The starting design is an antibody Fv that sits against helices and neighbouring loops of a TfoX N-terminal domain-containing protein from Pseudomonadota. The structures and binding effects described here are all inferred by computation, not observed in experiments.

Target sequence: MAYDEELSDRLQVELEGIMGISEKRMMGGLCFFLDGNMLAGAHRIKSEEPRFMFRVGKDNEAEALGREGAEIVELGGRRMGGLVFVAAEVCDQVALREWISLSMSFVAGLPAKELKG

Starting design: VH: EVQLVQSGAEVKKPGSSVKVSCKASGGIFSRFEISWVRQAPGQGLEWMGGIFVFNGLTNYAQKFQGRVTITADESTSTAYMELSSLRSEDTAVYYCARRPYGSGSNTVSWGQGTLVTVSS VL: NFMLTQPHSVSESPGKTVTISCTRSSGSLGSEEVYWYQQRPGSAPTTVIYRGDQRPSGVPDRFSGSIDSSSNSASLTISGLKTEDEADYYCQSREVATLGYVFGGGTKLTVL

Numbering is sequential along each chain, not by an antibody scheme. In heavy-chain CDR-H2, Phe54 rests on a hydrophobic patch of target Ile18, Ile100 and Met104, while heavy-chain Phe52, Asn55 and Leu57 line the helix around target Ser101. CDR-H3 reaches target Ala108 and Pro111, and the light chain covers target Asp59, Asn60, Glu63 and Leu102. Each mutant is made from and compared with the template, meaning the best design so far.

Q: Do light-chain Arg51Lys and Arg94Lys together reduce affinity for the target?

A: No, predicted affinity seems steady. The arginines only graze the target, whereas Lys51 hydrogen-bonds to the backbone of target Gly109 and Lys94 to target Ser105. Heavy-chain Ser103 gains packing on target Ala112, but light-chain Leu99 loses it on target Glu98. These charge-preserving replacements bring no clear net benefit, and the template stays.

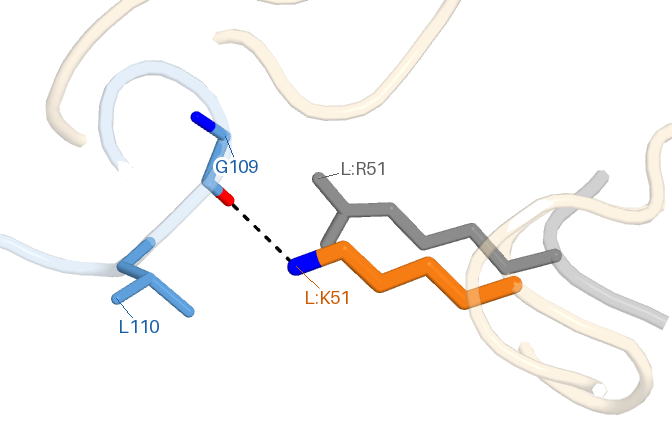
Light-chain Arg51Lys, with the old side chain in gray, the new one in orange, and target Gly109 and Leu110 in blue. The close-ups each come from a single predicted structure, whose polar contacts are dashed; a bond that most other predictions lack is treated as absent in the text.

Q: Does light-chain Ala97Trp improve or worsen binding?

A: It is predicted to worsen it. The backbone of Ala97, in CDR-L3, hydrogen-bonds to target Glu63 and Arg67. The mutant cannot be placed reliably, so its contacts are unknown, but an indole may be too bulky where the loop lies so close. Alanine stays.

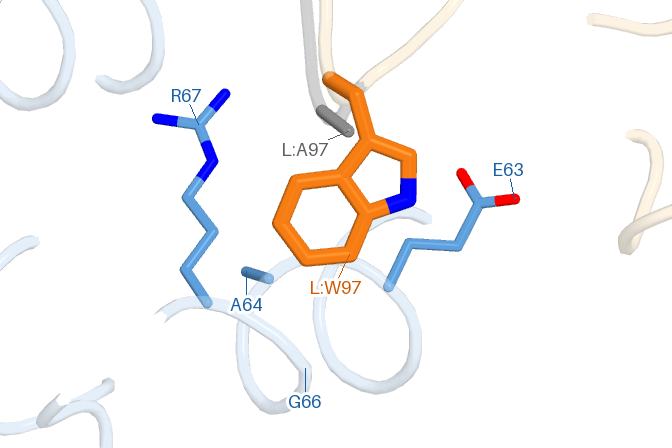
Light-chain Ala97Trp beside target Glu63, Ala64 and Arg67.

Q: Is the heavy-chain Leu57Ile mutant going to bind worse?

A: Yes, far worse in the prediction. Leu57 lies against target Glu98, and with isoleucine no dependable binding arrangement emerges. The two are equally large, so branching nearer the backbone may be what disturbs CDR-H2. Leucine is kept.

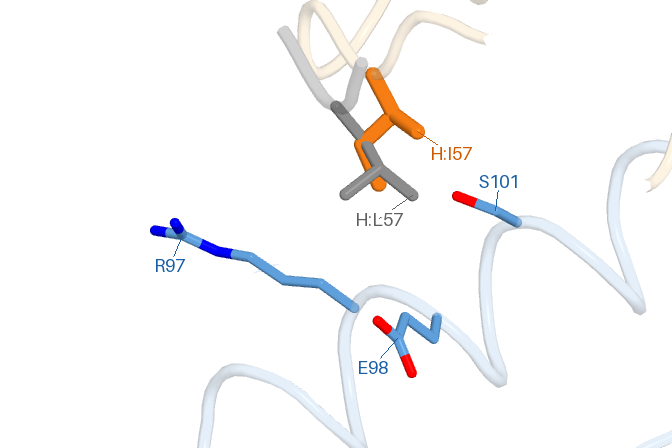
Heavy-chain Leu57Ile with target Arg97, Glu98 and Ser101.

Q: Do heavy-chain Phe52Asn and Tyr101Phe together lower affinity?

A: Yes, computed affinity falls steeply. In the template, Phe52 meets target Ser101 and Tyr101 meets target Ala108; how the mutant sits is uncertain. One replacement removes an aromatic ring and the other a hydroxyl, but this pair cannot separate their effects. Neither is kept.

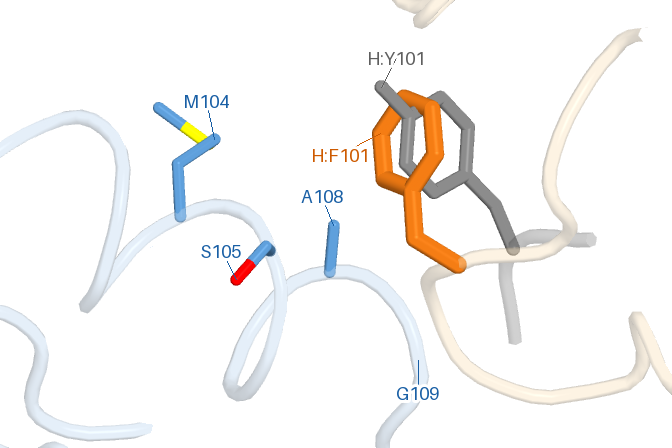
Heavy-chain Tyr101Phe, laid onto the template's pose, near target Met104, Ser105 and Ala108.

Q: Can you tell me whether light-chain Glu33Gln improves or worsens binding?

A: It improves predicted binding. Both side chains merely brush target Asn60. Elsewhere, heavy-chain Ser103 gains a hydrogen bond to target Asp35, and light-chain Glu32 stops packing against target Asp59. Removing a negative charge from CDR-L1 plausibly eases repulsion near that aspartate. This mutant becomes the template.

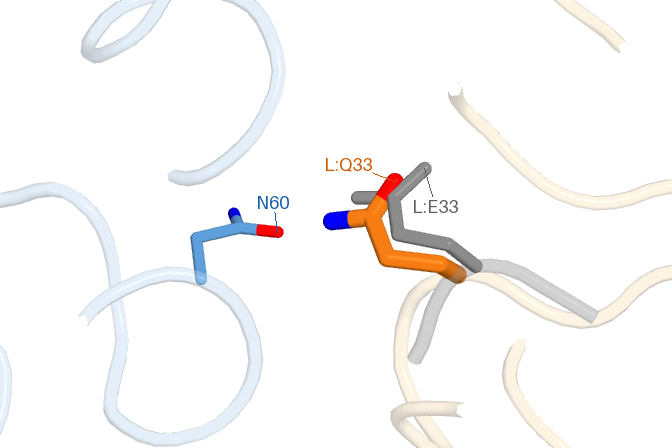
Light-chain Glu33Gln next to target Asn60.

Q: Will the mutant with heavy-chain Gly102Ser and Ser103Pro bind worse?

A: No, it is expected to bind better. Position 102 gives up its backbone hydrogen bond with target Ala108. Pro103 keeps the serine's contact with target Ala112 but not its hydrogen bonds to target Asp35, and light-chain Arg51 loses a bond it makes to target Gly109 in the template. These losses do not explain the gain. Proline may stiffen CDR-H3 in a useful shape, though neither replacement is tested alone. Both carry forward.

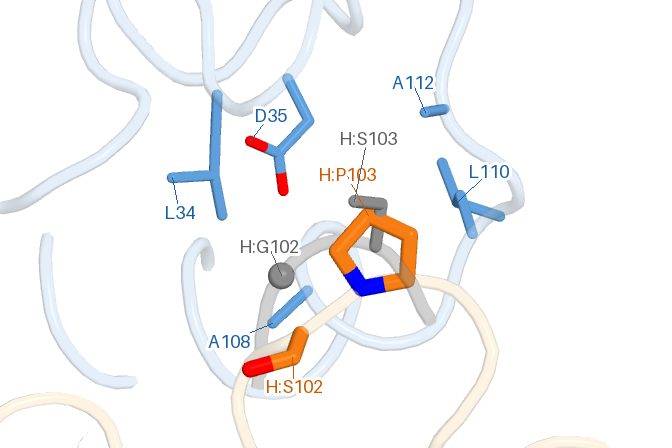
Heavy-chain Gly102Ser and Ser103Pro among target Asp35, Ala108 and Ala112.

Q: Does combining heavy-chain Gly56Asp and Asn106Ser reduce affinity?

A: Yes, modelled affinity decreases. Position 56 hardly reaches target Arg97 either way. Asn106 rests against target Gly109, which the shorter serine only skims, although light-chain Arg51 regains its bond there. Lost packing or the loss of glycine's backbone freedom could be responsible. The template is unchanged.

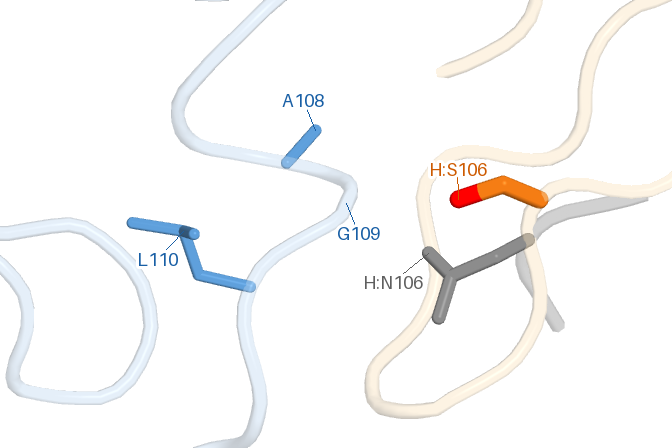
Heavy-chain Asn106Ser with target Ala108, Gly109 and Leu110.

Q: Does heavy-chain Phe52Met help or harm binding?

A: It harms predicted binding severely. Phe52 now spans target Ser101 and Ser105, while the mutant has no trustworthy placement. A flexible methionine probably cannot cover these small helix residues as a flat ring does. Phenylalanine remains.

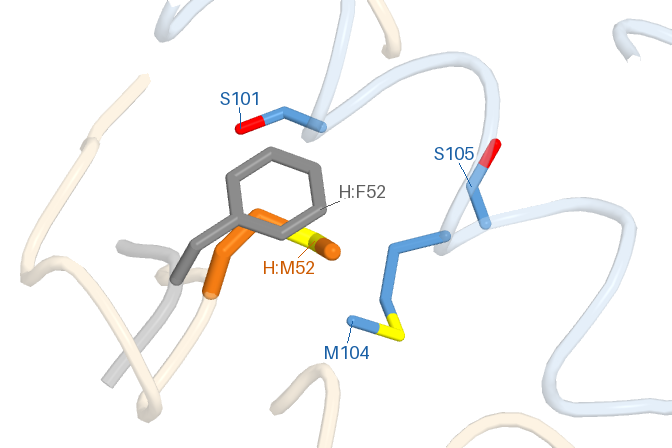
Heavy-chain Phe52Met facing target Ser101, Met104 and Ser105.

Q: Is a mutant with heavy-chain Phe54Asp and light-chain Ala97Lys going to bind worse?

A: Yes, it is predicted to bind much worse. Phe54 contacts target Ile18, Ile100, Ser101 and Met104, and the Ala97 backbone bonds to target Glu63; the mutant's contacts are unresolved. A carboxylate should suit the hydrophobic patch poorly, but the long lysine may contribute too. Both replacements are dropped.

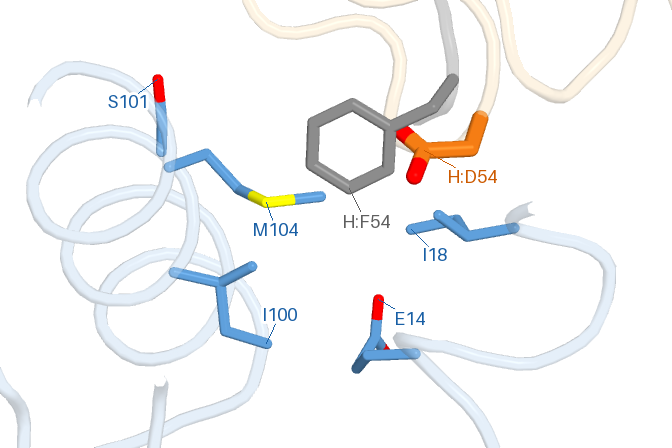
Heavy-chain Phe54Asp with target Glu14, Ile18, Ile100 and Met104.

Q: Does heavy-chain Asn106Phe weaken affinity?

A: Yes, affinity is computed to decrease. Packing shifts from target Gly109 to Pro111. Heavy-chain Ser102 gains hydrogen bonds to the backbone of target Ala108 and Leu110, but heavy-chain Tyr101 loses its packing on Ala108 and light-chain Ser31 loses a bond to target Asp59. The larger ring seems to shift the wider interface, and it is not kept.

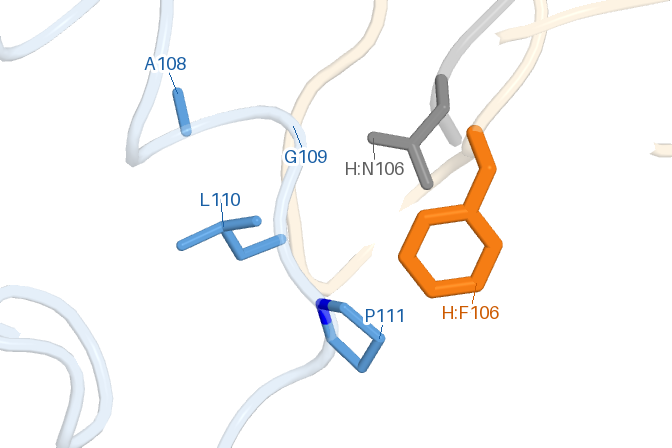
Heavy-chain Asn106Phe alongside target Gly109, Leu110 and Pro111.

Q: Does heavy-chain Phe52Asn alone improve or worsen binding?

A: It greatly worsens modelled binding. Without the ring over target Ser101 and Ser105, no convincing complex forms. This replacement could therefore account for the earlier decline alongside heavy-chain Tyr101Phe. With methionine also faring badly, the ring itself appears to matter, and it stays.

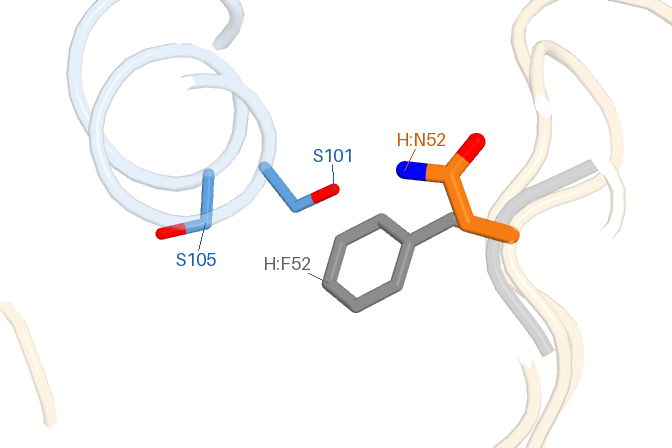
Heavy-chain Phe52Asn, laid onto the template's pose, with target Ser101 and Ser105.

Q: Will the light-chain Leu99Ile mutant bind less well?

A: Yes, far less well by prediction. Leu99 nestles against target Glu98 and Leu102, and the mutant's position is uncertain. As at heavy-chain position 57, this helix seems to need leucine's shape as well as its hydrophobicity. The template stands.

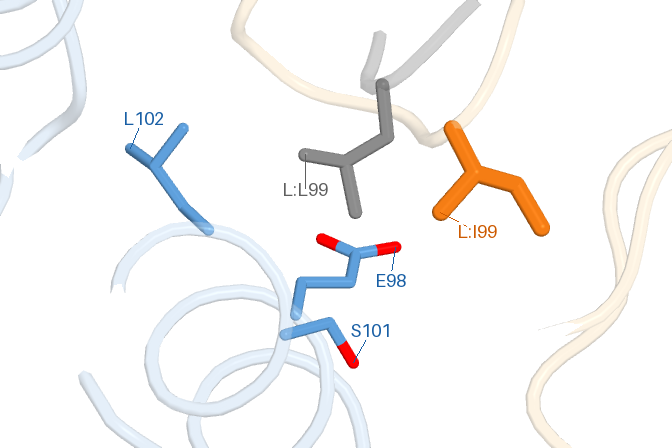
Light-chain Leu99Ile near target Glu98, Ser101 and Leu102.

Q: Do heavy-chain Ser30Asn and Tyr101Gln together reduce affinity?

A: No, predicted affinity increases. Ser30 has no consistent target contact, and Asn30 just reaches target Gly17 and Ile18. Tyr101 lies across target Met104, Ser105 and Ala108, of which Gln101 retains Ala108. A ring is apparently dispensable here, but the contacts neither explain the gain nor assign it to one replacement. Both enter the template.

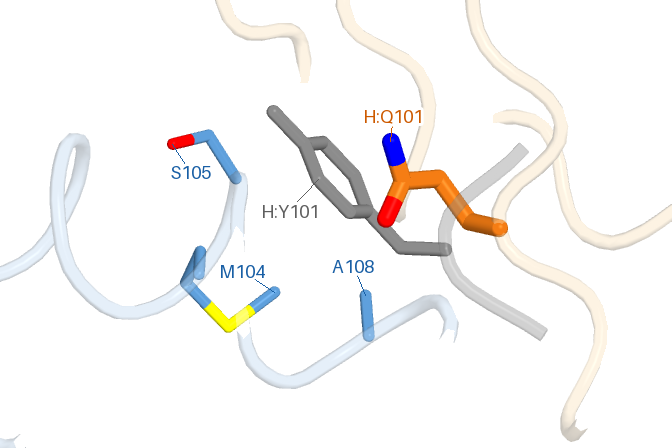
Heavy-chain Tyr101Gln with target Met104, Ser105 and Ala108.

Q: Can you tell me whether heavy-chain Phe54Trp improves or worsens binding?

A: It worsens computed binding. Tryptophan keeps the contacts with target Ile18 and Met104 but trades Ile100 for Ser101, suggesting that the larger ring fits the hydrophobic patch less snugly. Phe54 is retained.

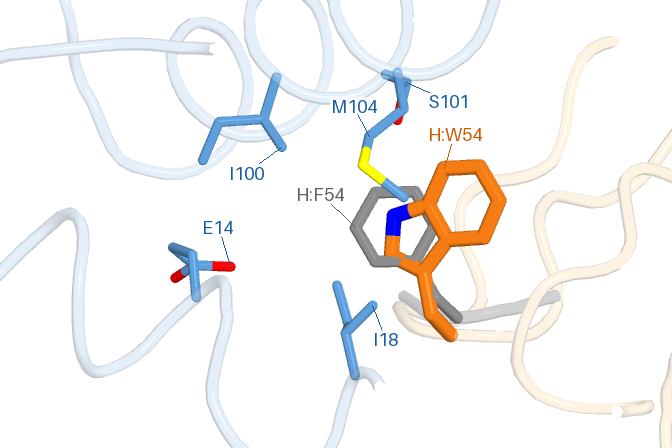
Heavy-chain Phe54Trp among target Ile18, Ile100, Ser101 and Met104.

Q: Is the heavy-chain Asn106Asp mutant going to bind worse?

A: No, it is predicted to bind better. Aspartate preserves the packing against target Gly109, and heavy-chain Arg99 now settles against target Ser105. Unlike serine or phenylalanine, aspartate matches asparagine's size, and its charge may help position that arginine. The replacement joins the template.

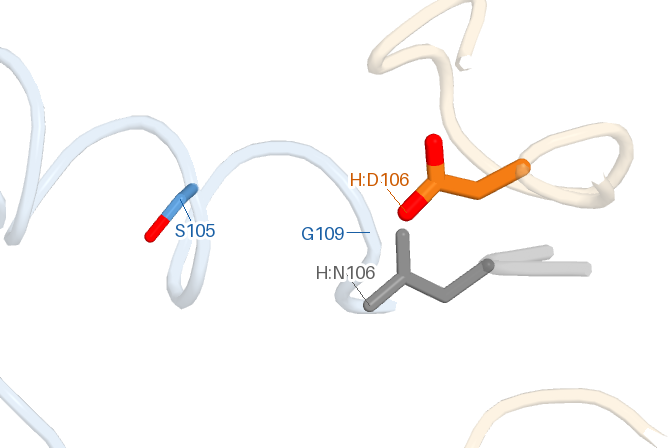
Heavy-chain Asn106Asp beside target Ser105 and Gly109.

Q: Does heavy-chain Phe54Ile lower affinity?

A: Yes, expected affinity drops sharply. Isoleucine keeps target Ile18 but loses Ile100 and Met104. Heavy-chain Asn55 exchanges its backbone hydrogen bond to target Arg97 for packing, while heavy-chain Arg99 and Gln101 lose their packing on target Ser105 and Ala108. A shorter, branched side chain seems unable to span the patch, so Phe54 stays.

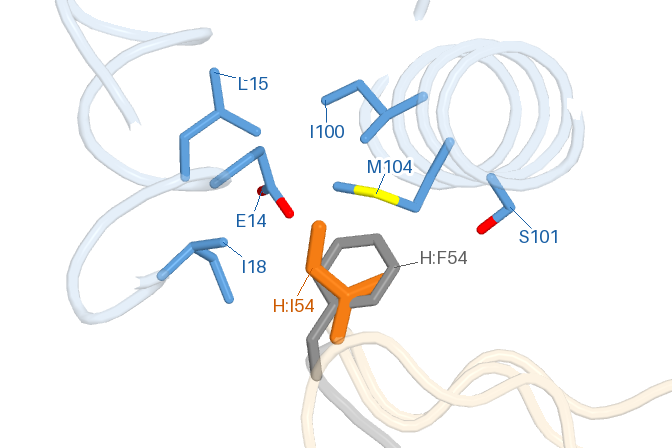
Heavy-chain Phe54Ile with target Ile18, Ile100 and Met104.

Q: Which design is best overall?

A: It carries light-chain Glu33Gln and heavy-chain Ser30Asn, Tyr101Gln, Gly102Ser, Ser103Pro and Asn106Asp, and is predicted to bind far better than the start. In its confidently modelled interface, light-chain Gln33 hydrogen-bonds to target Asn60, and heavy-chain Pro103 lies against target Asp35, Pro111 and Ala112.

Final design: VH: EVQLVQSGAEVKKPGSSVKVSCKASGGIFNRFEISWVRQAPGQGLEWMGGIFVFNGLTNYAQKFQGRVTITADESTSTAYMELSSLRSEDTAVYYCARRPQSPGSDTVSWGQGTLVTVSS VL: NFMLTQPHSVSESPGKTVTISCTRSSGSLGSEQVYWYQQRPGSAPTTVIYRGDQRPSGVPDRFSGSIDSSSNSASLTISGLKTEDEADYYCQSREVATLGYVFGGGTKLTVL

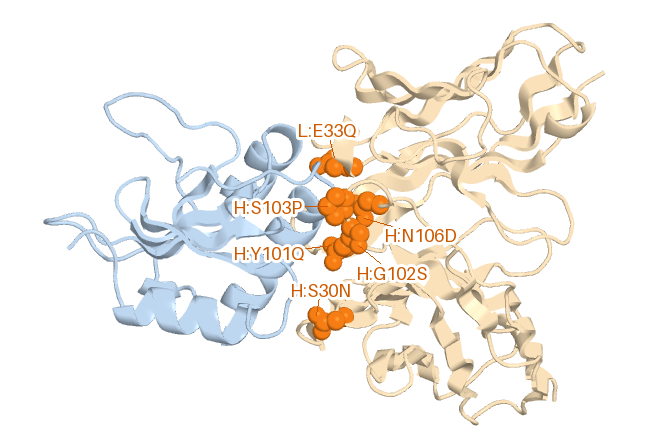
The whole final complex, with the target pale blue, the binder pale orange and side chains that differ from the start as orange spheres.

Q: What does this target want from a binder?

A: The predictions favor closely fitted hydrophobic side chains along the helix around target Ser101. That means heavy-chain Phe52 over target Ser101 and Ser105, heavy-chain Phe54 on target Ile18, Ile100 and Met104, and leucines at heavy-chain 57 and light-chain 99 beside target Glu98. Salt bridges from heavy-chain Arg31 to target Asp35 and light-chain Arg24 to target Glu63 flank this core, though no mutant tests them.

Around the core, they favor neutral glutamine at light-chain 33, small alanine at light-chain 97 and aspartate at heavy-chain 106. Heavy-chain Ser102 with Pro103, and Asn30 with Gln101, are supported only as pairs. The predictions argue against swapping either core leucine for isoleucine, removing either core ring, or adding bulk at heavy-chain 54, heavy-chain 106 or light-chain 97.